# Designing a minibinder against an NYN domain

A tryptophan, the only one in the target, sits in a loop at the binding site, close to several strands and a helical stretch. The target is an NYN domain-containing protein from Oxalobacteraceae, possibly just one domain of it, and the binder has 86 residues. All structures and changes in binding here are computed; none is measured.

Target sequence: MIEDSYEIIEVGVDEITLVSGDANYVPAVEKLRLRGIPVHVVFWSHASRELKESATKFVDLNLYLNHLCK

Starting binder: GPKKRELQAQDENGKVRIIAFYEDPYGKEEGIDPILSLQKNGYLYVLMQRGDRYLVLSINLDTDEVKVLKKDFSDFEEAKEYMLNQ

Structure prediction before any mutation:
């Protein structure tokens, strides 16, 4: 991989939630999931498809835009 | 090269805490930018910036229910303190 990947620092964890849409997290998410750590992603609908697919669960903030924009 | 982002995962019960500190290149939706988060007790709290104001929302990670806890903070440190005290 070219050096565009990001680091996720973990200590004694049983799950991780990432607030980002950036595909540069995909290698880190995949490593965590291979270790059996669930990784949830929370972001807008336009988050990278690859990131959404790599996550254990994706929470789409666009579903709540009317509530957030009031 | 690209700006390094740090996620901190820690709590006193062994649950993950994630803090996003930096501009996400996928950016804002409707001018709303998530800039800081805290995971605590099965909730994710997200501090968002909308223009020159801030708001804090919660996401129940078991049900996916999202609530706006408080909005229209004019001061980032006030919004941050509010979020951290949840």
């Amino acid at each position: 991989m070219i050096e565009d990947s990001y680091e996720i620092i973990e200590v004694g964890v049983d799950e991780i939630t990432l607030v980002s849409g950036d595909a540069n997290y995909v290698p880190a998410v995949e490593k965590l999931r291979l270790r059996g750590i669930p990784v949830h992603v929370v972001f807008w609908s336009h988050a990278s498809r690859e990131l959404k697919e790599s996550a254990t669960k994706f929470v789409d903030l666009n579903l709540y835009l009317n509530h957030l924009c009031k | 090269g690209p700006k390094k982002r740090e996620l901190q995962a820690q709590d006193e019960n062994g649950k993950v805490r994630i803090i996003a500190f930096y501009e996400d290149p996928y950016g804002k939706e409707e001018g709303i930018d998530p800039i800081l988060s805290l995971q605590k007790n099965g909730y994710l709290y997200v501090l968002m910036q909308r223009g020159d104001r801030y708001l804090v929302l919660s996401i129940n990670l078991d049900t996916d229910e999202v609530k706006v806890l408080k909005k229209d903070f004019s001061d980032f440190e006030e919004a941050k303190e509010y979020m951290l005290n949840q």

Each mutant is made from, and compared with, the incumbent, the best design so far. Edits always name binder residues.

## 1. Y22E and V68I

Would Y22E with V68I disrupt binding?

Result: Yes, predicted binding is disrupted, and the starting design stays. In that design, binder Y22 has no stable partner, while V68 rests against target H67 and L68. The mutant cannot be placed reliably, so contacts offer no explanation.

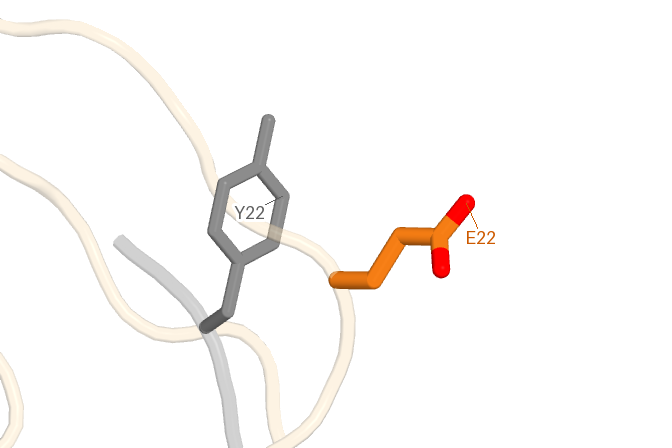
Y22E is laid onto the earlier pose, with the old side chain gray and the new one orange; target residues, blue in close-ups, are too distant to appear. The close-ups each come from a single predicted structure, whose polar contacts are dashed; the text goes by what most predictions agree on, which may be fewer bonds.

## 2. A9G, K28R, I32A and V68L

Do A9G, K28R, I32A and V68L strengthen the binder's hold?

Result: No, predicted binding gets much weaker, and the edits are dropped. No dependable pose emerges. In the incumbent, A9 touches target V13, and I32 covers target W44, L68 and C69. Shrinking both plausibly removes hydrophobic packing, though no edit is tested alone.

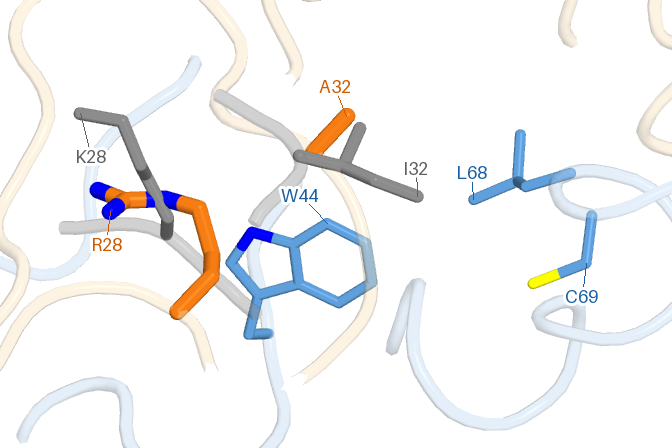
I32A and K28R are shown with target W44, L68 and C69.

## 3. E6Q, E29Y, P34I and V68I

If you tried E6Q, E29Y, P34I and V68I, what would you anticipate?

Result: A predicted improvement, and this mutant becomes the incumbent. Binder Y29 gives up the glutamate's hydrogen bonds to target H46 and N62 but lies against both, as well as W44 and L65. Binder I34 keeps the proline's contacts with target V19 and F43 and adds W44 and L61. Fuller cover of this largely nonpolar patch may explain the gain. Binder I68 keeps the valine's partners, and Q6, like E6, has no stable one.

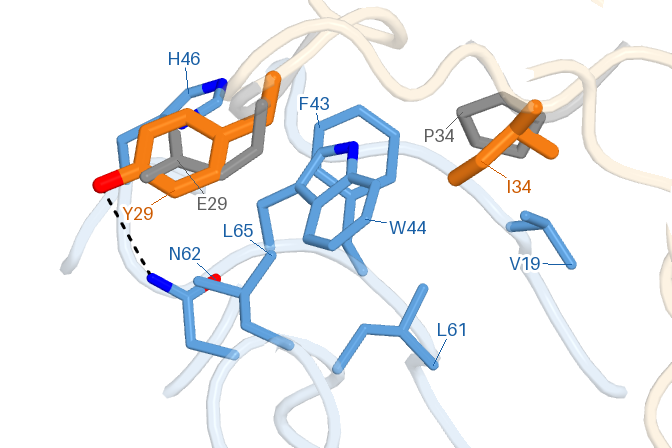
E29Y and P34I are shown with target V19, F43, W44, H46, L61, N62 and L65.

## 4. R5P, L7I, A9F and I34A

Is the binder improved by R5P, L7I, A9F and I34A?

Result: It appears not; predicted binding worsens sharply, so the incumbent stands. The mutant's placement is uncertain. Alanine probably cannot fill the space binder I34 occupies among target V19, F43, W44 and L61. The other edits may contribute, including the reshaping of L7, which touches target I16 and L18.

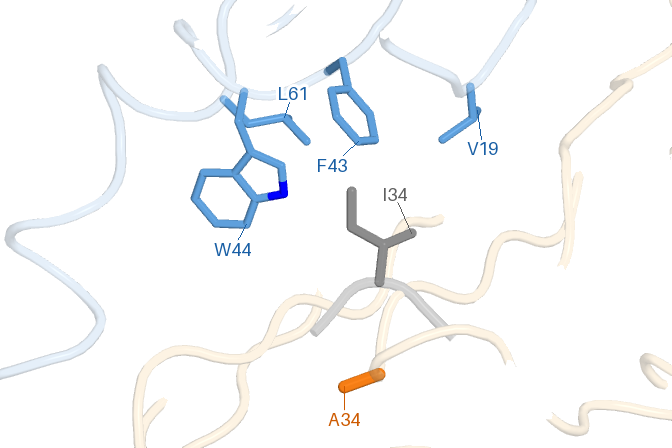
I34A is shown with target V19, F43, W44 and L61.

## 5. R5D, Q8E, D24L and L44M

Is the R5D, Q8E, D24L and L44M mutant a gain, a loss or neutral for binding?

Result: A large predicted loss, and nothing is kept. Leucine cannot reproduce binder D24's hydrogen bond to target S20, and methionine may fit differently from L44 against target T17, V19 and V42. Without a trustworthy pose, these remain guesses.

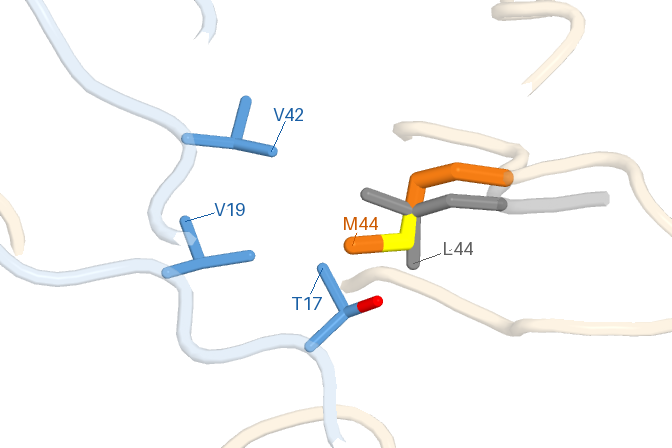
L44M is shown with target T17, V19 and V42.

## 6. Q10P and Q39N

Do Q10P and Q39N weaken or strengthen the association?

Result: They are predicted to weaken it and are discarded. Binder Q39 hydrogen-bonds to both the side chain and backbone of target T17; the shorter asparagine keeps only the side-chain bond. Proline loses Q10's light touch on target V13 and E15. The binder also shifts, giving up packing on target L18, V19 and V42.

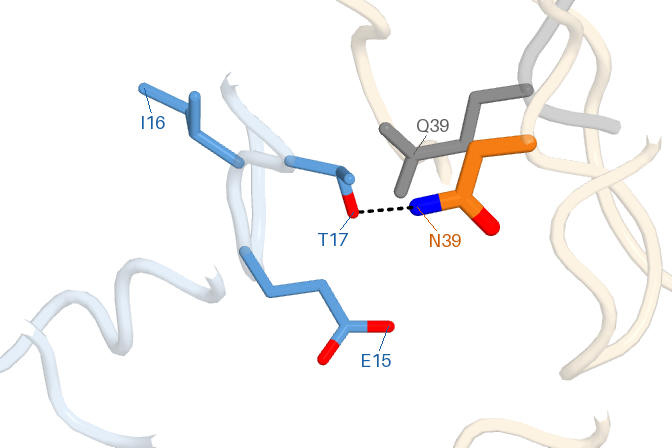
Q39N is shown with target E15, I16 and T17.

## 7. I18G and Y22E

Would I18G with Y22E disrupt binding?

Result: No, predicted binding is enhanced, making this the new incumbent. Neither old residue has a stable target contact. In a shifted pose, binder G18 forms backbone hydrogen bonds with target E15 and T17, as paired strands do. Removing the side chain may let the backbones approach. Binder E22 hydrogen-bonds to target S20 and Y25, despite the like charge of target D22 nearby. Y22E also appears in the poorer mutant 1, so its value may depend on context.

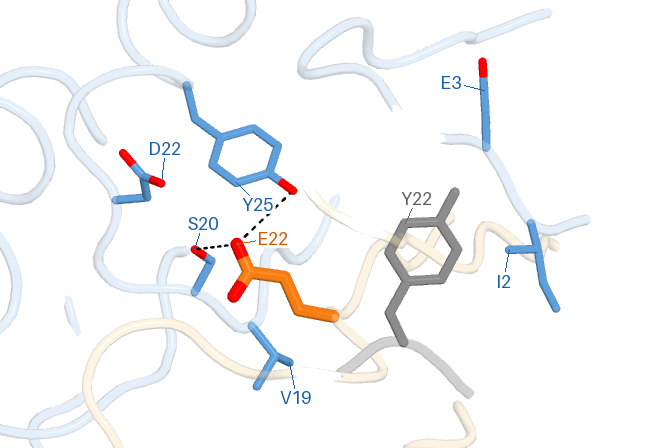
Y22E is shown with target I2, E3, V19, S20, D22 and Y25.

## 8. P2M and V66L

Do P2M and V66L tighten the binder's grip?

Result: No, predicted binding gets weaker, and the incumbent remains. Binder P2 lies against target S5 and Y6, with a backbone hydrogen bond to S5; methionine keeps none of this. L66, like the valine, touches target Y64. The lost contacts are a possible cause, but neither edit is isolated.

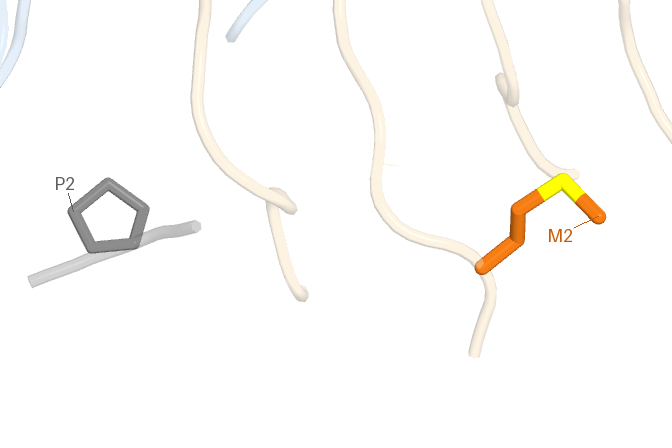
P2M is shown with the old binder laid onto the new pose and no target residue near enough to draw.

## 9. V16P and G18I

What would you expect from V16P with G18I?

Result: A steep predicted decline, so both are rejected. The pose moves, and binder V16's backbone bonds to target D14 vanish, along with its packing on G12 and V13. Binder position 18 loses its bonds to target E15 and T17. Proline lacks a backbone NH and isoleucine restores bulk, so either could undo the strand pairing.

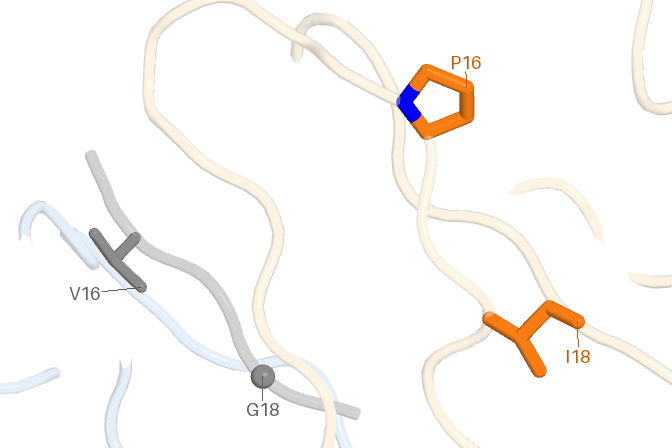
V16P and G18I are shown with the old binder laid onto the new pose and no target residue near enough to draw.

## 10. R5E, I19M, R50A and V66I

Do R5E, I19M, R50A and V66I improve the binder?

Result: Apparently not; predicted binding is far worse, and the edits are set aside. Binder M19 sits more firmly on target T17 and V19, and I66 still meets target Y64. However, R5's contact with target I2 and R50's faint one with target L68 disappear. Replacing both arginines also makes the binder more negative, which may suit this acidic target poorly.

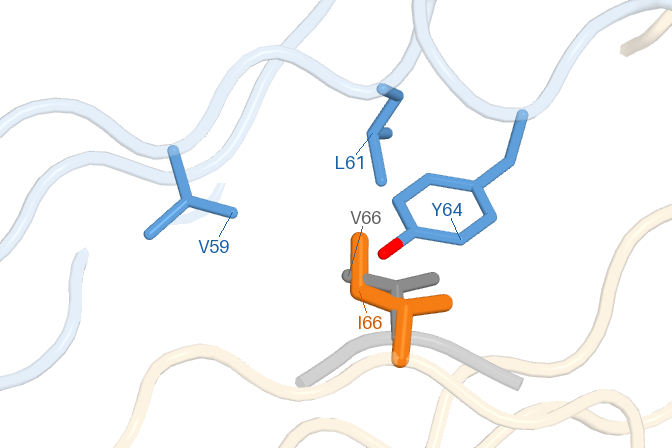
V66I is shown with target V59, L61 and Y64.

## 11. G27P and L57P

Would you label G27P with L57P a gain, a loss or neutral?

Result: A large predicted loss, leaving the incumbent in place. Binder P27 loses the glycine's slight contact with target F43 and W44, while P57 gains one with target L68 in a shifted pose. Backbone strain is a likelier cause than these small exchanges, since proline restricts loops and interrupts strands like the one holding position 57.

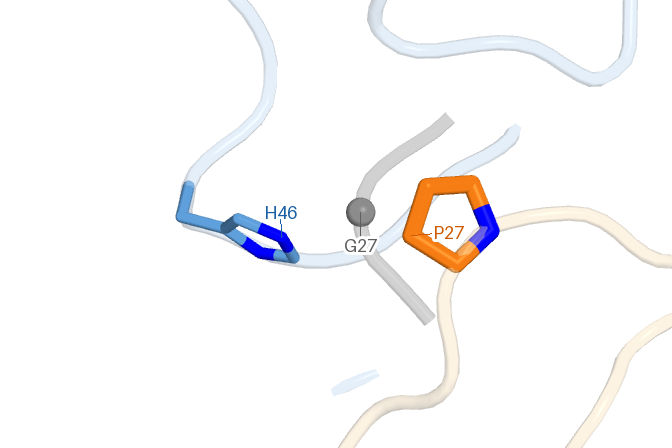
G27P is shown with target H46.

## 12. R5Q, R17L, Y29E and L61A

Do R5Q, R17L, Y29E and L61A loosen or tighten the association?

Result: They loosen it in the prediction and are not carried forward. The pose shifts, and binder R17's salt bridge to target E15 goes, as do R5's contact with target I2 and L61's backbone bond to target K57. Binder E29 hydrogen-bonds to target H46 and N62 but lacks the ring that lies against H46. The salt bridge and ring may both matter.

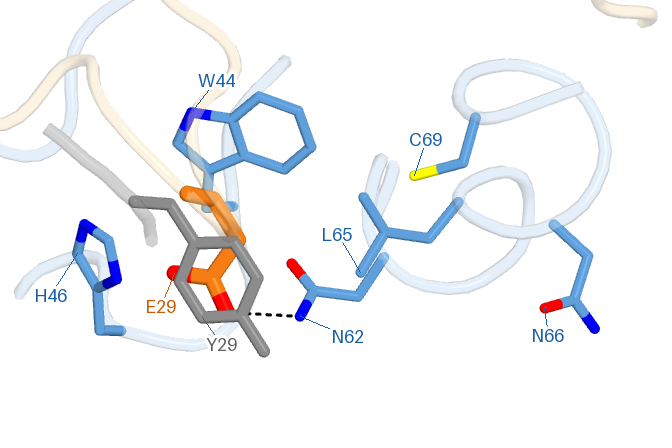
Y29E is shown with target W44, H46, N62, L65, N66 and C69.

## 13. V16K, A20Q, Y29L and D62W

Would V16K, A20Q, Y29L and D62W disrupt binding?

Result: Yes, predicted binding suffers badly, and the incumbent holds. Binder K16 and Q20 preserve the backbone pairing, and Q20 adds contacts with target E7, I8 and L18. But K16 loses target V13, and L29 keeps W44 while losing H46 and N62. Binder W62 finds no stable partner. Backbone pairing alone seems insufficient.

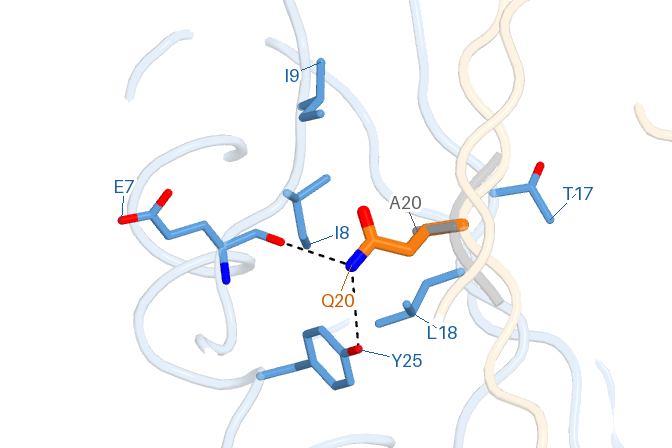
A20Q is shown with target E7, I8, I9, T17, L18 and Y25.

## 14. K4I and E22L

Do K4I and E22L strengthen the binder's hold?

Result: No, modelled binding weakens, and neither is kept. Binder I4 still touches target Y25 but loses the lysine's salt bridge to E3 and backbone-directed bonds to E3 and E7. Binder L22 touches target S20 without the glutamate's hydrogen bonds to S20 and Y25. Nonpolar side chains appear ill matched to these polar partners.

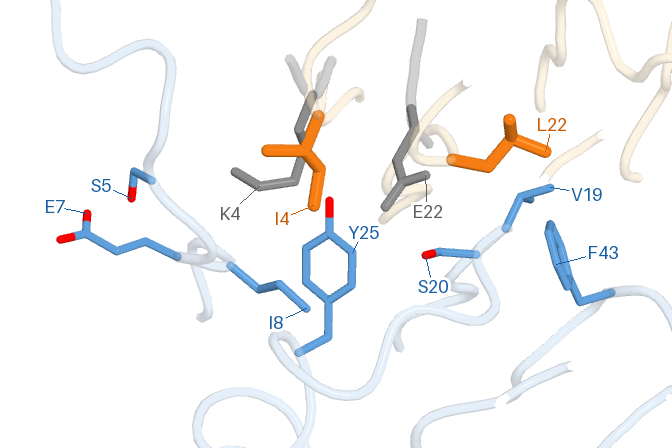
K4I and E22L are shown with target S5, E7, I8, V19, S20, Y25 and F43.

## 15. G27Q and V66Y

What outcome would you anticipate from G27Q with V66Y?

Result: A predicted decline, so the incumbent stays. Binder Q27 gains packing on target F43 and a backbone hydrogen bond to W44. Binder Y66 keeps target Y64 and adds a hydrogen bond to H67. The pose shifts, and these local gains do not explain the outcome.

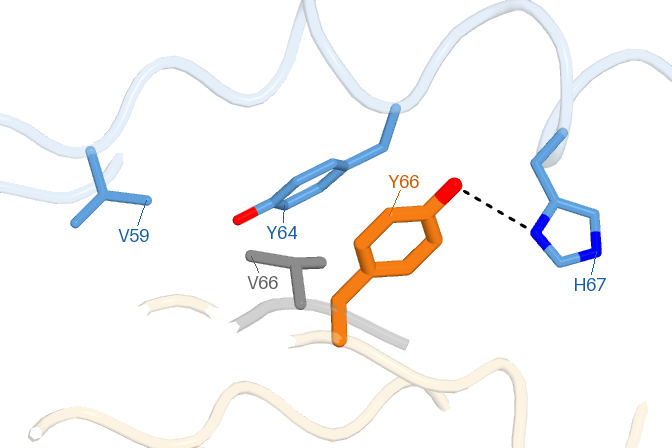
V66Y is shown with target V59, Y64 and H67.

## 16. I19L and G27N

Is the binder improved by I19L and G27N?

Result: It appears so; predicted binding improves, and both edits are kept. Binder L19 settles on target T17, which isoleucine only grazes. Binder N27 rests on target F43 and makes a backbone hydrogen bond to W44, while neighbouring Y26 gains hydrogen bonds with target H46. Q27 makes the same contacts as N27 in a poorer mutant, so those alone cannot explain the gain. Binder P2 loses its bond to target S5 here too, suggesting that bond is dispensable.

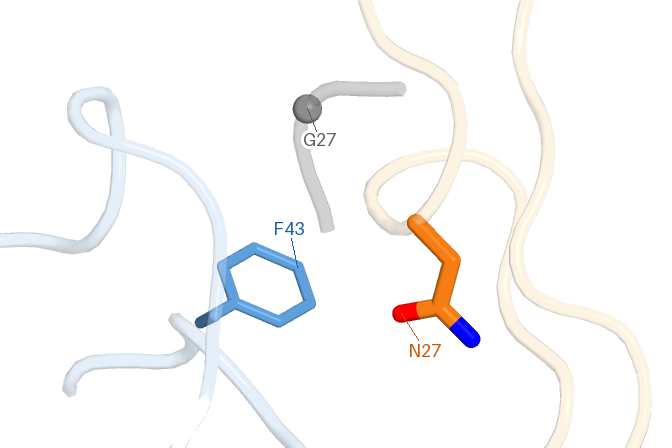
G27N is shown with target F43, the old binder laid onto the new pose.

## The best design

Mutant 16 is the best overall, carrying E6Q, I18G, I19L, Y22E, G27N, E29Y, P34I and V68I. It is predicted to bind far better than the start, with a confidently modelled interface.

Final binder: GPKKRQLQAQDENGKVRGLAFEEDPYNKYEGIDIILSLQKNGYLYVLMQRGDRYLVLSINLDTDEVKILKKDFSDFEEAKEYMLNQ

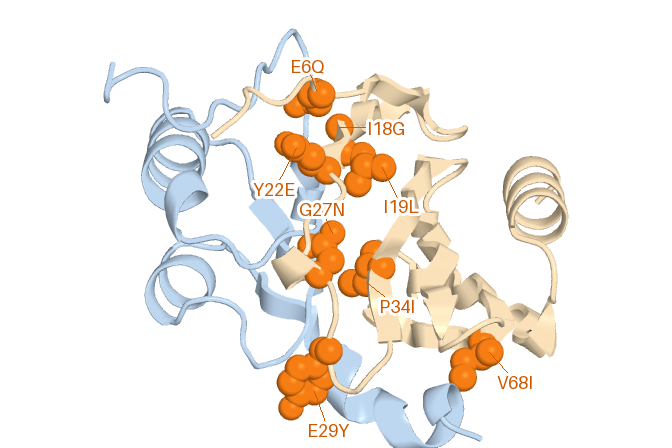
The final complex has the target in pale blue, the binder in pale orange and the changed side chains as orange spheres.

## What this target wants

The predictions favor backbone pairing between binder positions 16 to 20 and target D14, E15, T17 and V19. Suitable side chains are valine at 16 against target V13, arginine at 17 for a salt bridge to target E15, glycine at 18 and leucine at 19.

They also favor hydrophobic cover around target V19, F43, W44 and L68, supplied by binder I32, I34, L44 and M48. In the binder's loop, Y26, N27 and Y29 combine packing with hydrogen bonds along target F43, W44, H46 and N62. At the edges, binder K4 meets target Y25, D64 pairs with target K57, and V66 and I68 lie on the helix bearing target Y64, H67 and L68.

Because edits come in groups, individual credit remains uncertain. Still, the predictions argue against new prolines in strands, alanine at binder 32 or 34, bulk at 18, and nonpolar replacements for binder K4, R17 or E22.